The target is a DUF86 domain-containing protein, with this sequence: MSEITDRDYLDHIREAVRRTVSYTEQMTYEEFLEDIKTQDAVVRNIEIIGEAIKNLSEELRNRYSEIQWKSMAGMRDKLIHHYFGVNFSIVWKVAKEELPEIIKLIEKIAEIEKKTG

The starting binder is a 126-residue nanobody: EVQLVESGGGVVQPGGSLRLSCAASGFTSNRNLMYWYRQAAGIERELIASISRKGEAQYVDSVKGRFTISRDNSENTMYLQMNSLRAEDTGLYYCARFELPSNSSGRSRYGAYEYWGQGTLVTVSS

Predicted complex (target, then binder):
């Protein structure tokens, strides 16, 4: 089995955010609340993002120590404790407000790592 | 109002040295990454070096060993020491700063922004 690299995890984060933005684009909050399939897809992608961040190496985290990696990795924990306890107003806020900003950070790191690595 | 101002560019012969400075003002966050980019005529800007607030530097291969990035957080200034300059180093050198999200700032300002200076011209010619 090939070893999954920091670059691979950064790519996983980027794709998961891209999907979440796409799924919620042109959608109102009320529409989101009635769309169980989109709700599940968004929650799943937030889980993917959190897990990928947890798997980034200590070396990368130390290189960008200004970043609150634990807070970003725990993003899922603020929204979801278990399947039936999801707070969808917070899920919506994460998807529409926080993820677009997190992706800017992740893309910058990915650019730097690619060009200097 | 936030501002990045580069200085130190000029004309130098191949093999020469220059030191670029980037003065940052108006920024309130201490969570940021800073970089130097350069742009030759007709080409897109390219990253050449980055530095974290703690001073960890990274370089692209074409400048490793010749350029040194540094920063002085007390003066809010970043530097680029350029040695062994070559004709291909000619271009407009931009300071850039990536402000990172603050957990404590609340809702008025969400997320990361990339800010750019106006650039300083470096010409390497005989």
């Amino acid at each position: 089995m090939s070893e999954i690299t920091d670059r691979d995890y950064l790519d996983h984060i980027r794709e998961a955010v891209r999907r979440t933005v796409s799924y919620t684009e042109q959608m109102t909050y009320e529409e989101f609340l009635e769309d169980i399939k989109t709700q599940d897809a968004v929650v799943r992608n937030i889980e993917i993002i959190g897990e990928a961040i947890k798997n980034l190496s200590e070396e990368l985290r130390n290189r960008y120590s200004e970043i609150q990696w634990k807070s970003m990795a725990g993003m899922r924990d603020k929204l979801i404790h278990h399947y039936f306890g999801v707070n969808f107003s917070i899920v919506w806020k994460v998807a529409k407000e926080e993820l677009p900003e997190i992706i800017k950070l992740i893309e910058k790191i990915a650019e730097i790592e690619k060009k200097t690595g | 109002e936030v501002q990045l101002v580069e200085s130190g560019g000029g004309v130098v012969q191949p093999g020469g040295s220059l030191r670029l400075s980037c003065a940052a003002s108006g920024f309130t966050s201490n969570r940021n990454l800073m970089y130097w980019y350069r742009q030759a005529a007709g080409i897109e800007r390219e990253l050449i070096a980055s530095i974290s607030r703690k001073g960890e530097a990274q370089y692209v291969d074409s400048v490793k060993g010749r350029f040194t990035i540094s920063r002085d957080n007390s003066e809010n200034t970043m530097y680029l020491q350029m040695n062994s300059l070559r004709a291909e180093d000619t271009g407009l050198y931009y300071c850039a700063r990536f402000e990172l999200p603050s957990n404590s700032s609340g809702r008025s300002r969400y997320g990361a922004y990339e800010y750019w200076g106006q650039g300083t011209l470096v010409t390497v010619s005989s």

The site is mostly helical. One stretch of the target runs from Asn62 to Met72 and includes a loop, Tyr64 to Gln68; another, from Glu98 to Thr116, mixes charged and hydrophobic side chains. Numbering is sequential along each chain and follows no antibody scheme.

All structures here are computed, so every effect on binding is a prediction rather than a measurement. Each mutant is built on, and compared with, the best design so far. Initially that is the starting nanobody, which cannot be placed on the target with confidence.

## Mutant 1: S52A and Y110R

The S52A/Y110R variant is predicted to lose affinity. It removes a hydroxyl from CDR2 and swaps an aromatic ring in CDR3 for a positive charge. Neither design docks reliably, so contacts cannot tell us which substitution is responsible.

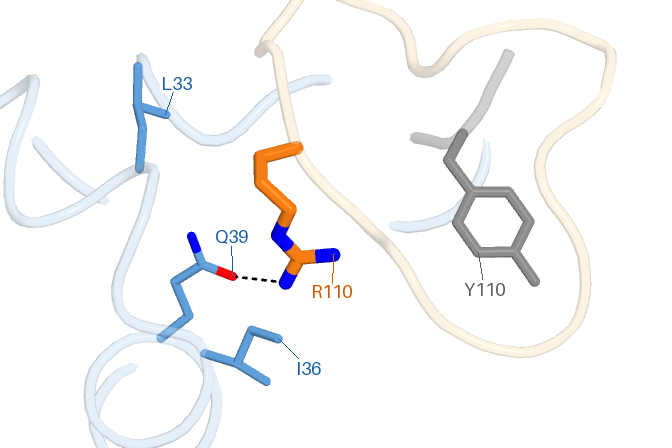
Y110R near target Leu33, Ile36 and Gln39, with the old binder overlaid on the new pose (old side chain gray, new one orange, target residues blue). Here and below, any dashes link polar atoms that lie close in one sampled model; a bond that most other predictions lack is treated as absent in the text.

## Mutant 2: L100R

If you make L100R, predicted binding goes down. A hydrophobic CDR3 side chain becomes long and charged, but the pose is too uncertain to explain the loss.

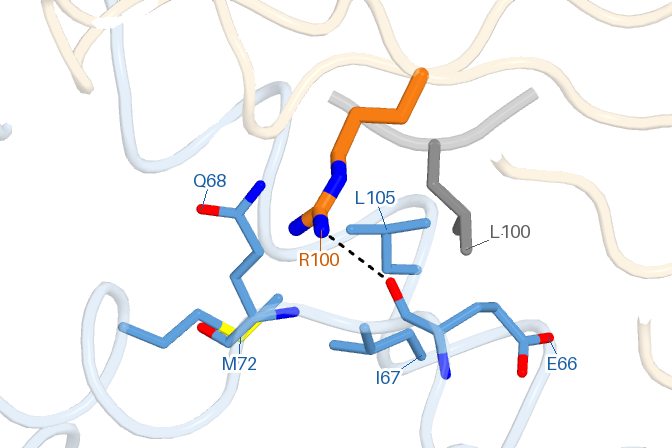
L100R with target Glu66, Ile67, Gln68, Met72 and Leu105.

## Mutant 3: Y59F

With Y59F, recognition of the target is expected to deteriorate. This CDR2 ring loses only its hydroxyl, and there are no trustworthy contacts to show why that matters.

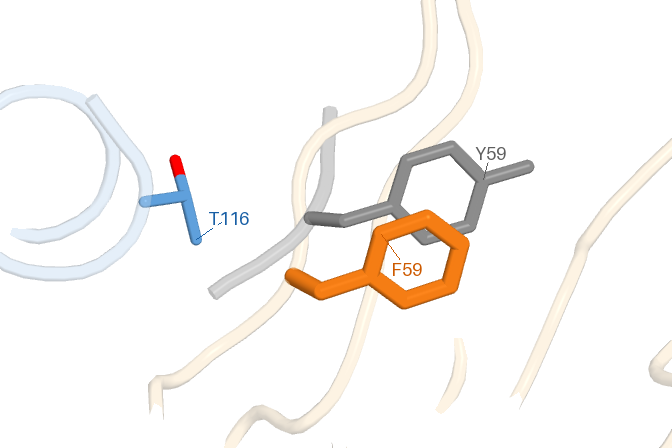
Y59F with target Thr116.

## Mutant 4: R31N

For R31N, the predicted outcome is essentially unchanged affinity. The shorter, neutral asparagine in CDR1 grazes target Glu66, apparently too lightly to help. We keep Arg31.

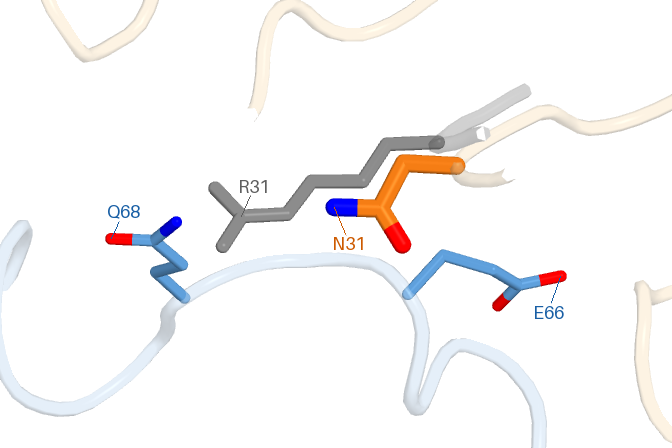
R31N with target Glu66 and Gln68.

## Mutant 5: Q58M

The Q58M mutant is modelled to bind more weakly than the start, which remains the best design so far. Methionine has similar reach but lacks glutamine's hydrogen-bonding amide. That may matter in CDR2, although neither pose is dependable enough to say.

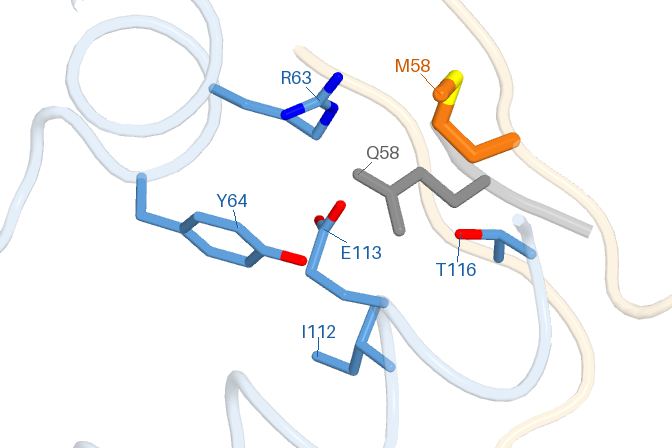
Q58M with target Arg63, Tyr64, Ile112, Glu113 and Thr116.

## Mutant 6: Y110F

The Y110F variant gains a great deal of predicted affinity. The nanobody now has a well-defined pose, with Phe110 of CDR3 nestled against target Ser71, Met72, Glu98, Ile102 and Leu105.

The methionine, isoleucine and leucine make a hydrophobic patch. Burying tyrosine's hydroxyl there would plausibly strip away its water without supplying a good hydrogen bond in return, a cost phenylalanine avoids. Y110F is carried forward.

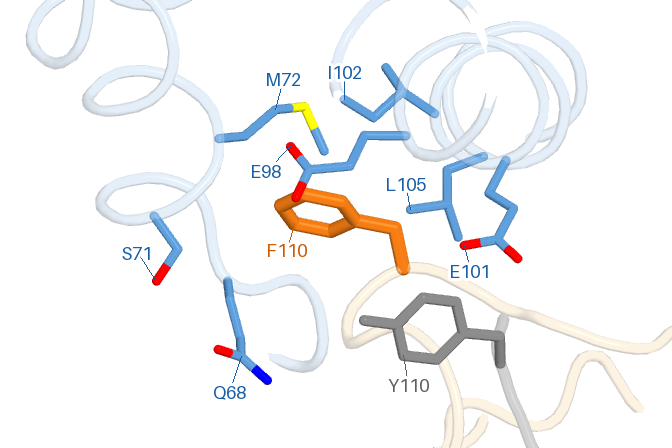
Y110F among target Ser71, Met72, Glu98, Ile102 and Leu105, with the old binder overlaid on the new pose.

## Mutant 7: F98L and G111S

Make F98L and G111S together in CDR3, and computed binding goes up. Binder Phe98 rests against target Leu105 and Lys108, whereas the smaller leucine only brushes them. Gly111 makes a backbone hydrogen bond to target Glu101, which serine trades for a faint contact. Binder Lys54 also loses its hydrogen bond to target Ser65.

These thinner contacts do not explain the gain, and neither substitution can claim it alone. Both join the best design so far.

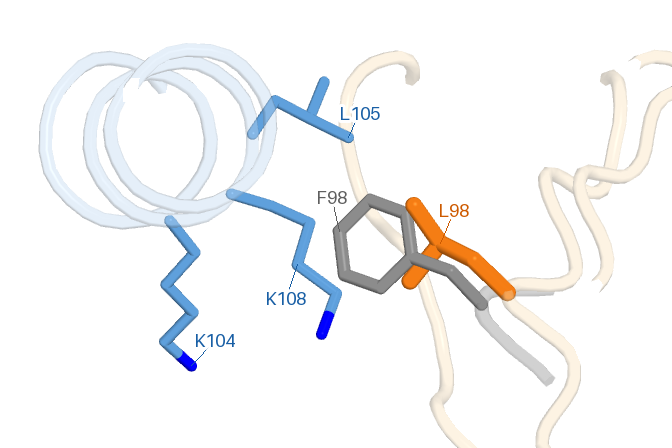
F98L with target Lys104, Leu105 and Lys108.

## Mutant 8: Q58H and R107N

Should Q58H and R107N be made, recognition is predicted to worsen. Binder Gln58 lies against target Arg63 and Thr116 and hydrogen-bonds to Tyr64, Glu113 and Thr116. Histidine keeps the packing but loses those bonds, and a new contact between binder Leu100 and target Glu66 does not compensate.

Position 107 in CDR3 has no consistent contact either way. The missing flexible amide at 58 is therefore the likelier cause, though the pair is not separated.

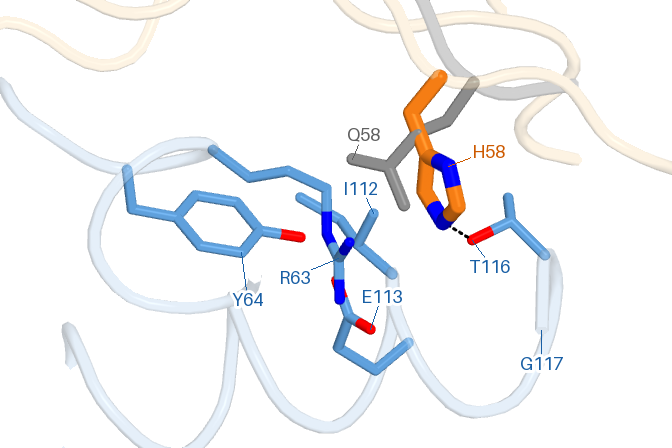
Q58H with target Arg63, Tyr64, Glu113 and Thr116.

## Mutant 9: R31Q and S50I

For R31Q with S50I, the prediction is little change in affinity. Binder Arg31 lies along target Glu66 and Gln68 and hydrogen-bonds to the Glu66 backbone; glutamine retains only the packing against Glu66. In CDR2, isoleucine at 50 turns serine's light touch on target Ile112 into hydrophobic packing. Binder Leu100 and Arg109 also pick up target Glu66 and Ser71, respectively. Gains and losses may cancel, and neither substitution is kept.

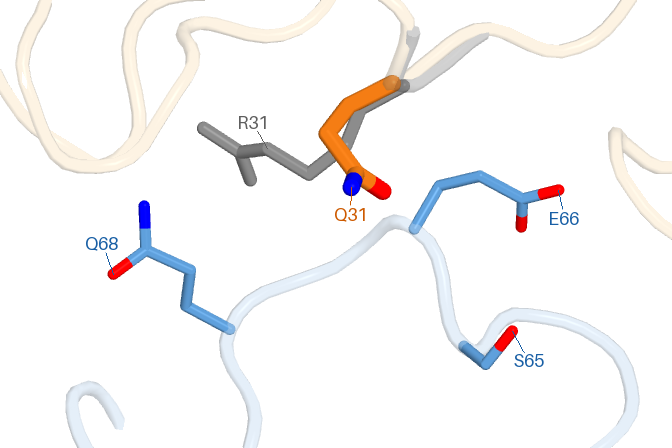
R31Q with target Ser65, Glu66 and Gln68.

## Mutant 10: E56A

The E56A mutant is expected to bind about as strongly as the best design so far. Glu56 in CDR2 leans on target Arg63, which alanine hardly reaches, while binder Leu100 gains contact with target Glu66. Opposite charges side by side look valuable, but this pair seems to contribute little. Glu56 stays.

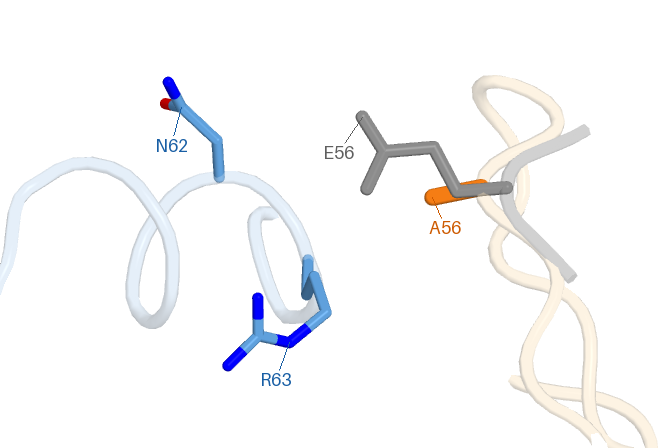
E56A with target Asn62 and Arg63.

## Mutant 11: Y35I

The Y35I variant gains affinity in the prediction. Tyr35 in CDR1 sits against target Lys108 and Ile112, while isoleucine merely skims Lys108.

Contacts shift elsewhere too. Binder Lys54, Glu56 and Arg109 gain packing with target Ser65, Asn62 and Ser71, respectively. Binder Leu47 and Phe110 lose theirs with target Lys115 and Glu98, and binder Gln58 gives up its hydrogen bond to target Glu113. Removing the bulky ring may let the whole nanobody settle more comfortably. Y35I is carried forward.

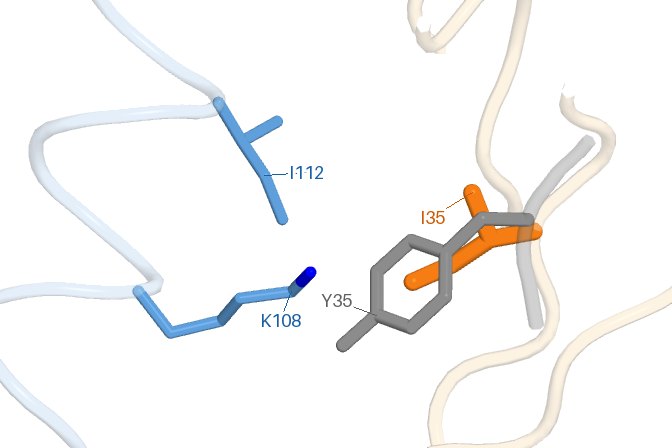
Y35I with target Lys108 and Ile112.

## Mutant 12: S50D

If you make S50D, modelled binding goes down. Serine only grazes target Ile112, whereas aspartate forms a salt bridge with target Arg63. Binder Glu56 adds a backbone hydrogen bond to that arginine, and Gln58 regains its bond to target Glu113.

However, binder Arg31 loses target Gln68, and binder Leu33 leaves target Tyr64 and Glu66 for Ile112. The new polar bonds may not repay the cost of burying a charge and loosening CDR1's hold on the target loop. Ser50 stays.

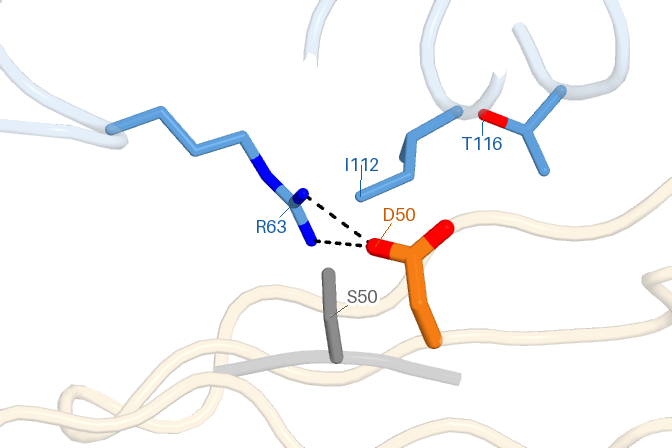
S50D with target Arg63, Ile112 and Thr116.

## Mutant 13: N32S

With N32S, recognition is expected to continue more or less unaltered. Both small polar residues make only glancing contact with target Glu66, so this CDR1 swap probably disturbs little. We keep Asn32.

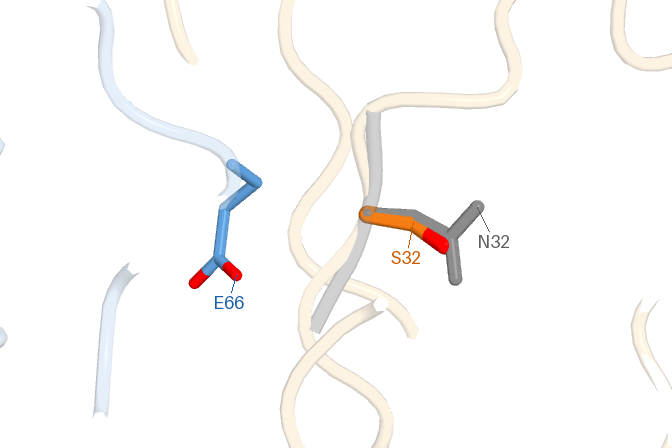
N32S with target Glu66.

## Mutant 14: S52Y

For S52Y, the predicted outcome is a large loss of affinity. Ser52 in CDR2 sits just within reach of target Asn62, Arg63, Ser65 and Glu66. With tyrosine there, the nanobody no longer has a reliable pose. The likely reason is that a ring cannot fit so closely surrounded a spot, and serine stays.

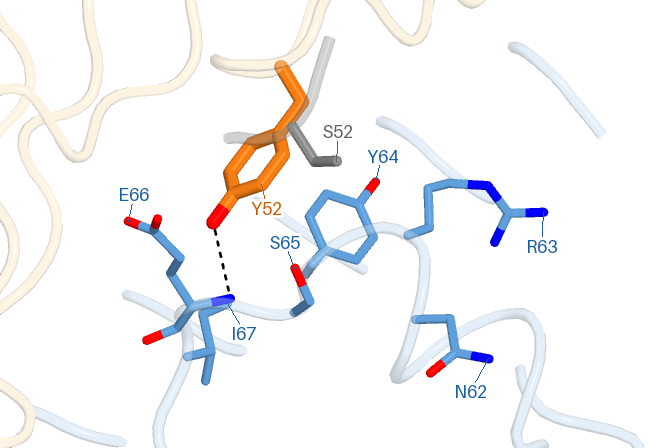
S52Y with the target stretch from Asn62 to Ile67.

## Mutant 15: N32M

The N32M mutant is computed to bind more weakly than the best design so far. Where asparagine brushes target Glu66, methionine presses against Glu66, Ile67 and Leu105. Binder Glu56 gains a salt bridge to target Arg63, and target Glu101 gains packing from binder Phe110 and a hydrogen bond from Ser111.

Yet binder Arg31 loses its bond to the target's Glu66 backbone and its packing against Gln68, while binder Leu33 comes off Glu66. The displaced contacts appear to be worth more than the added ones. N32M is dropped.

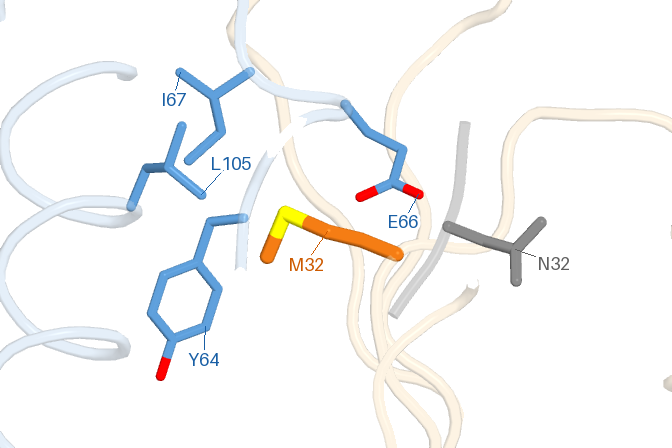
N32M with target Tyr64, Glu66, Ile67 and Leu105.

## Mutant 16: N32R and S111L

The N32R/S111L variant suffers a large loss of predicted affinity. Locally, little changes: position 32 still skims target Glu66, and leucine rests against target Glu101, as Ser111 does by this stage. Binder Leu33 gains a backbone hydrogen bond to target Glu66, Glu56 a salt bridge to target Arg63, and Ser108 a hydrogen bond to target Glu101.

The same Arg31 and Leu33 contacts vanish as with N32M. This suggests that a long side chain at 32 unsettles CDR1, although S111L may share the blame. Neither is kept.

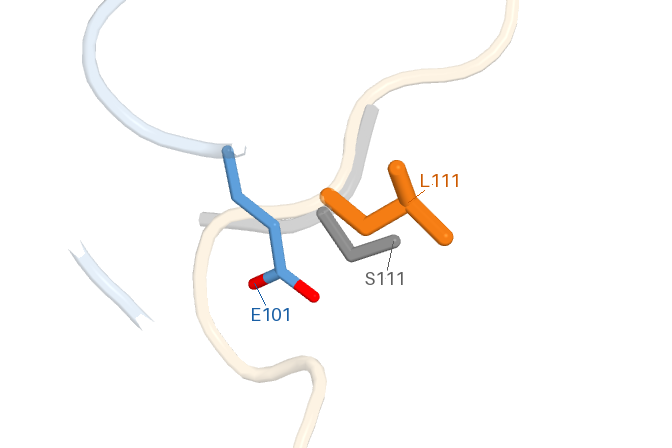
S111L with target Glu101.

## The overall best design

The best design is mutant 11, which carries Y35I, F98L, Y110F and G111S. It has a confidently modelled interface and is predicted to bind far better than the start.

Its sequence is: EVQLVESGGGVVQPGGSLRLSCAASGFTSNRNLMIWYRQAAGIERELIASISRKGEAQYVDSVKGRFTISRDNSENTMYLQMNSLRAEDTGLYYCARLELPSNSSGRSRFSAYEYWGQGTLVTVSS

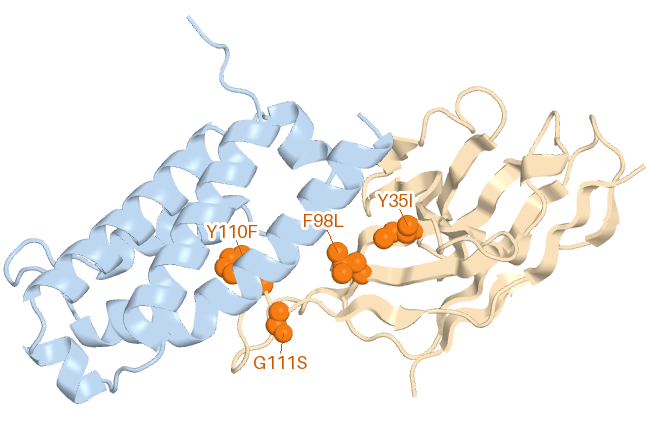
The final complex, with the target pale blue, the binder pale orange and the side chains that differ from the start as orange spheres.

## What this target wants

Above all, the predictions favor a hydrophobic ring without a hydroxyl at binder position 110, facing target Met72, Ile102 and Leu105. They also favor glutamine at 58, hydrogen-bonded to target Tyr64 and Thr116, and a CDR1 that keeps Arg31 and Leu33 against the target loop, though arginine itself may be replaceable. Untested supporting contacts include a hydrogen bond from binder Tyr37 and a salt bridge from Glu114, both to target Lys108, and binder Leu47 against target Ile112.

Elsewhere, the predictions prefer modest size: isoleucine at 35, leucine at 98 paired with serine at 111, and small polar residues at 32 and 52. They argue against a bulky ring at 52, long side chains at 32 and aspartate at 50. Extra contacts, even salt bridges, do not improve predicted binding here when CDR1 loses its packing against the target loop.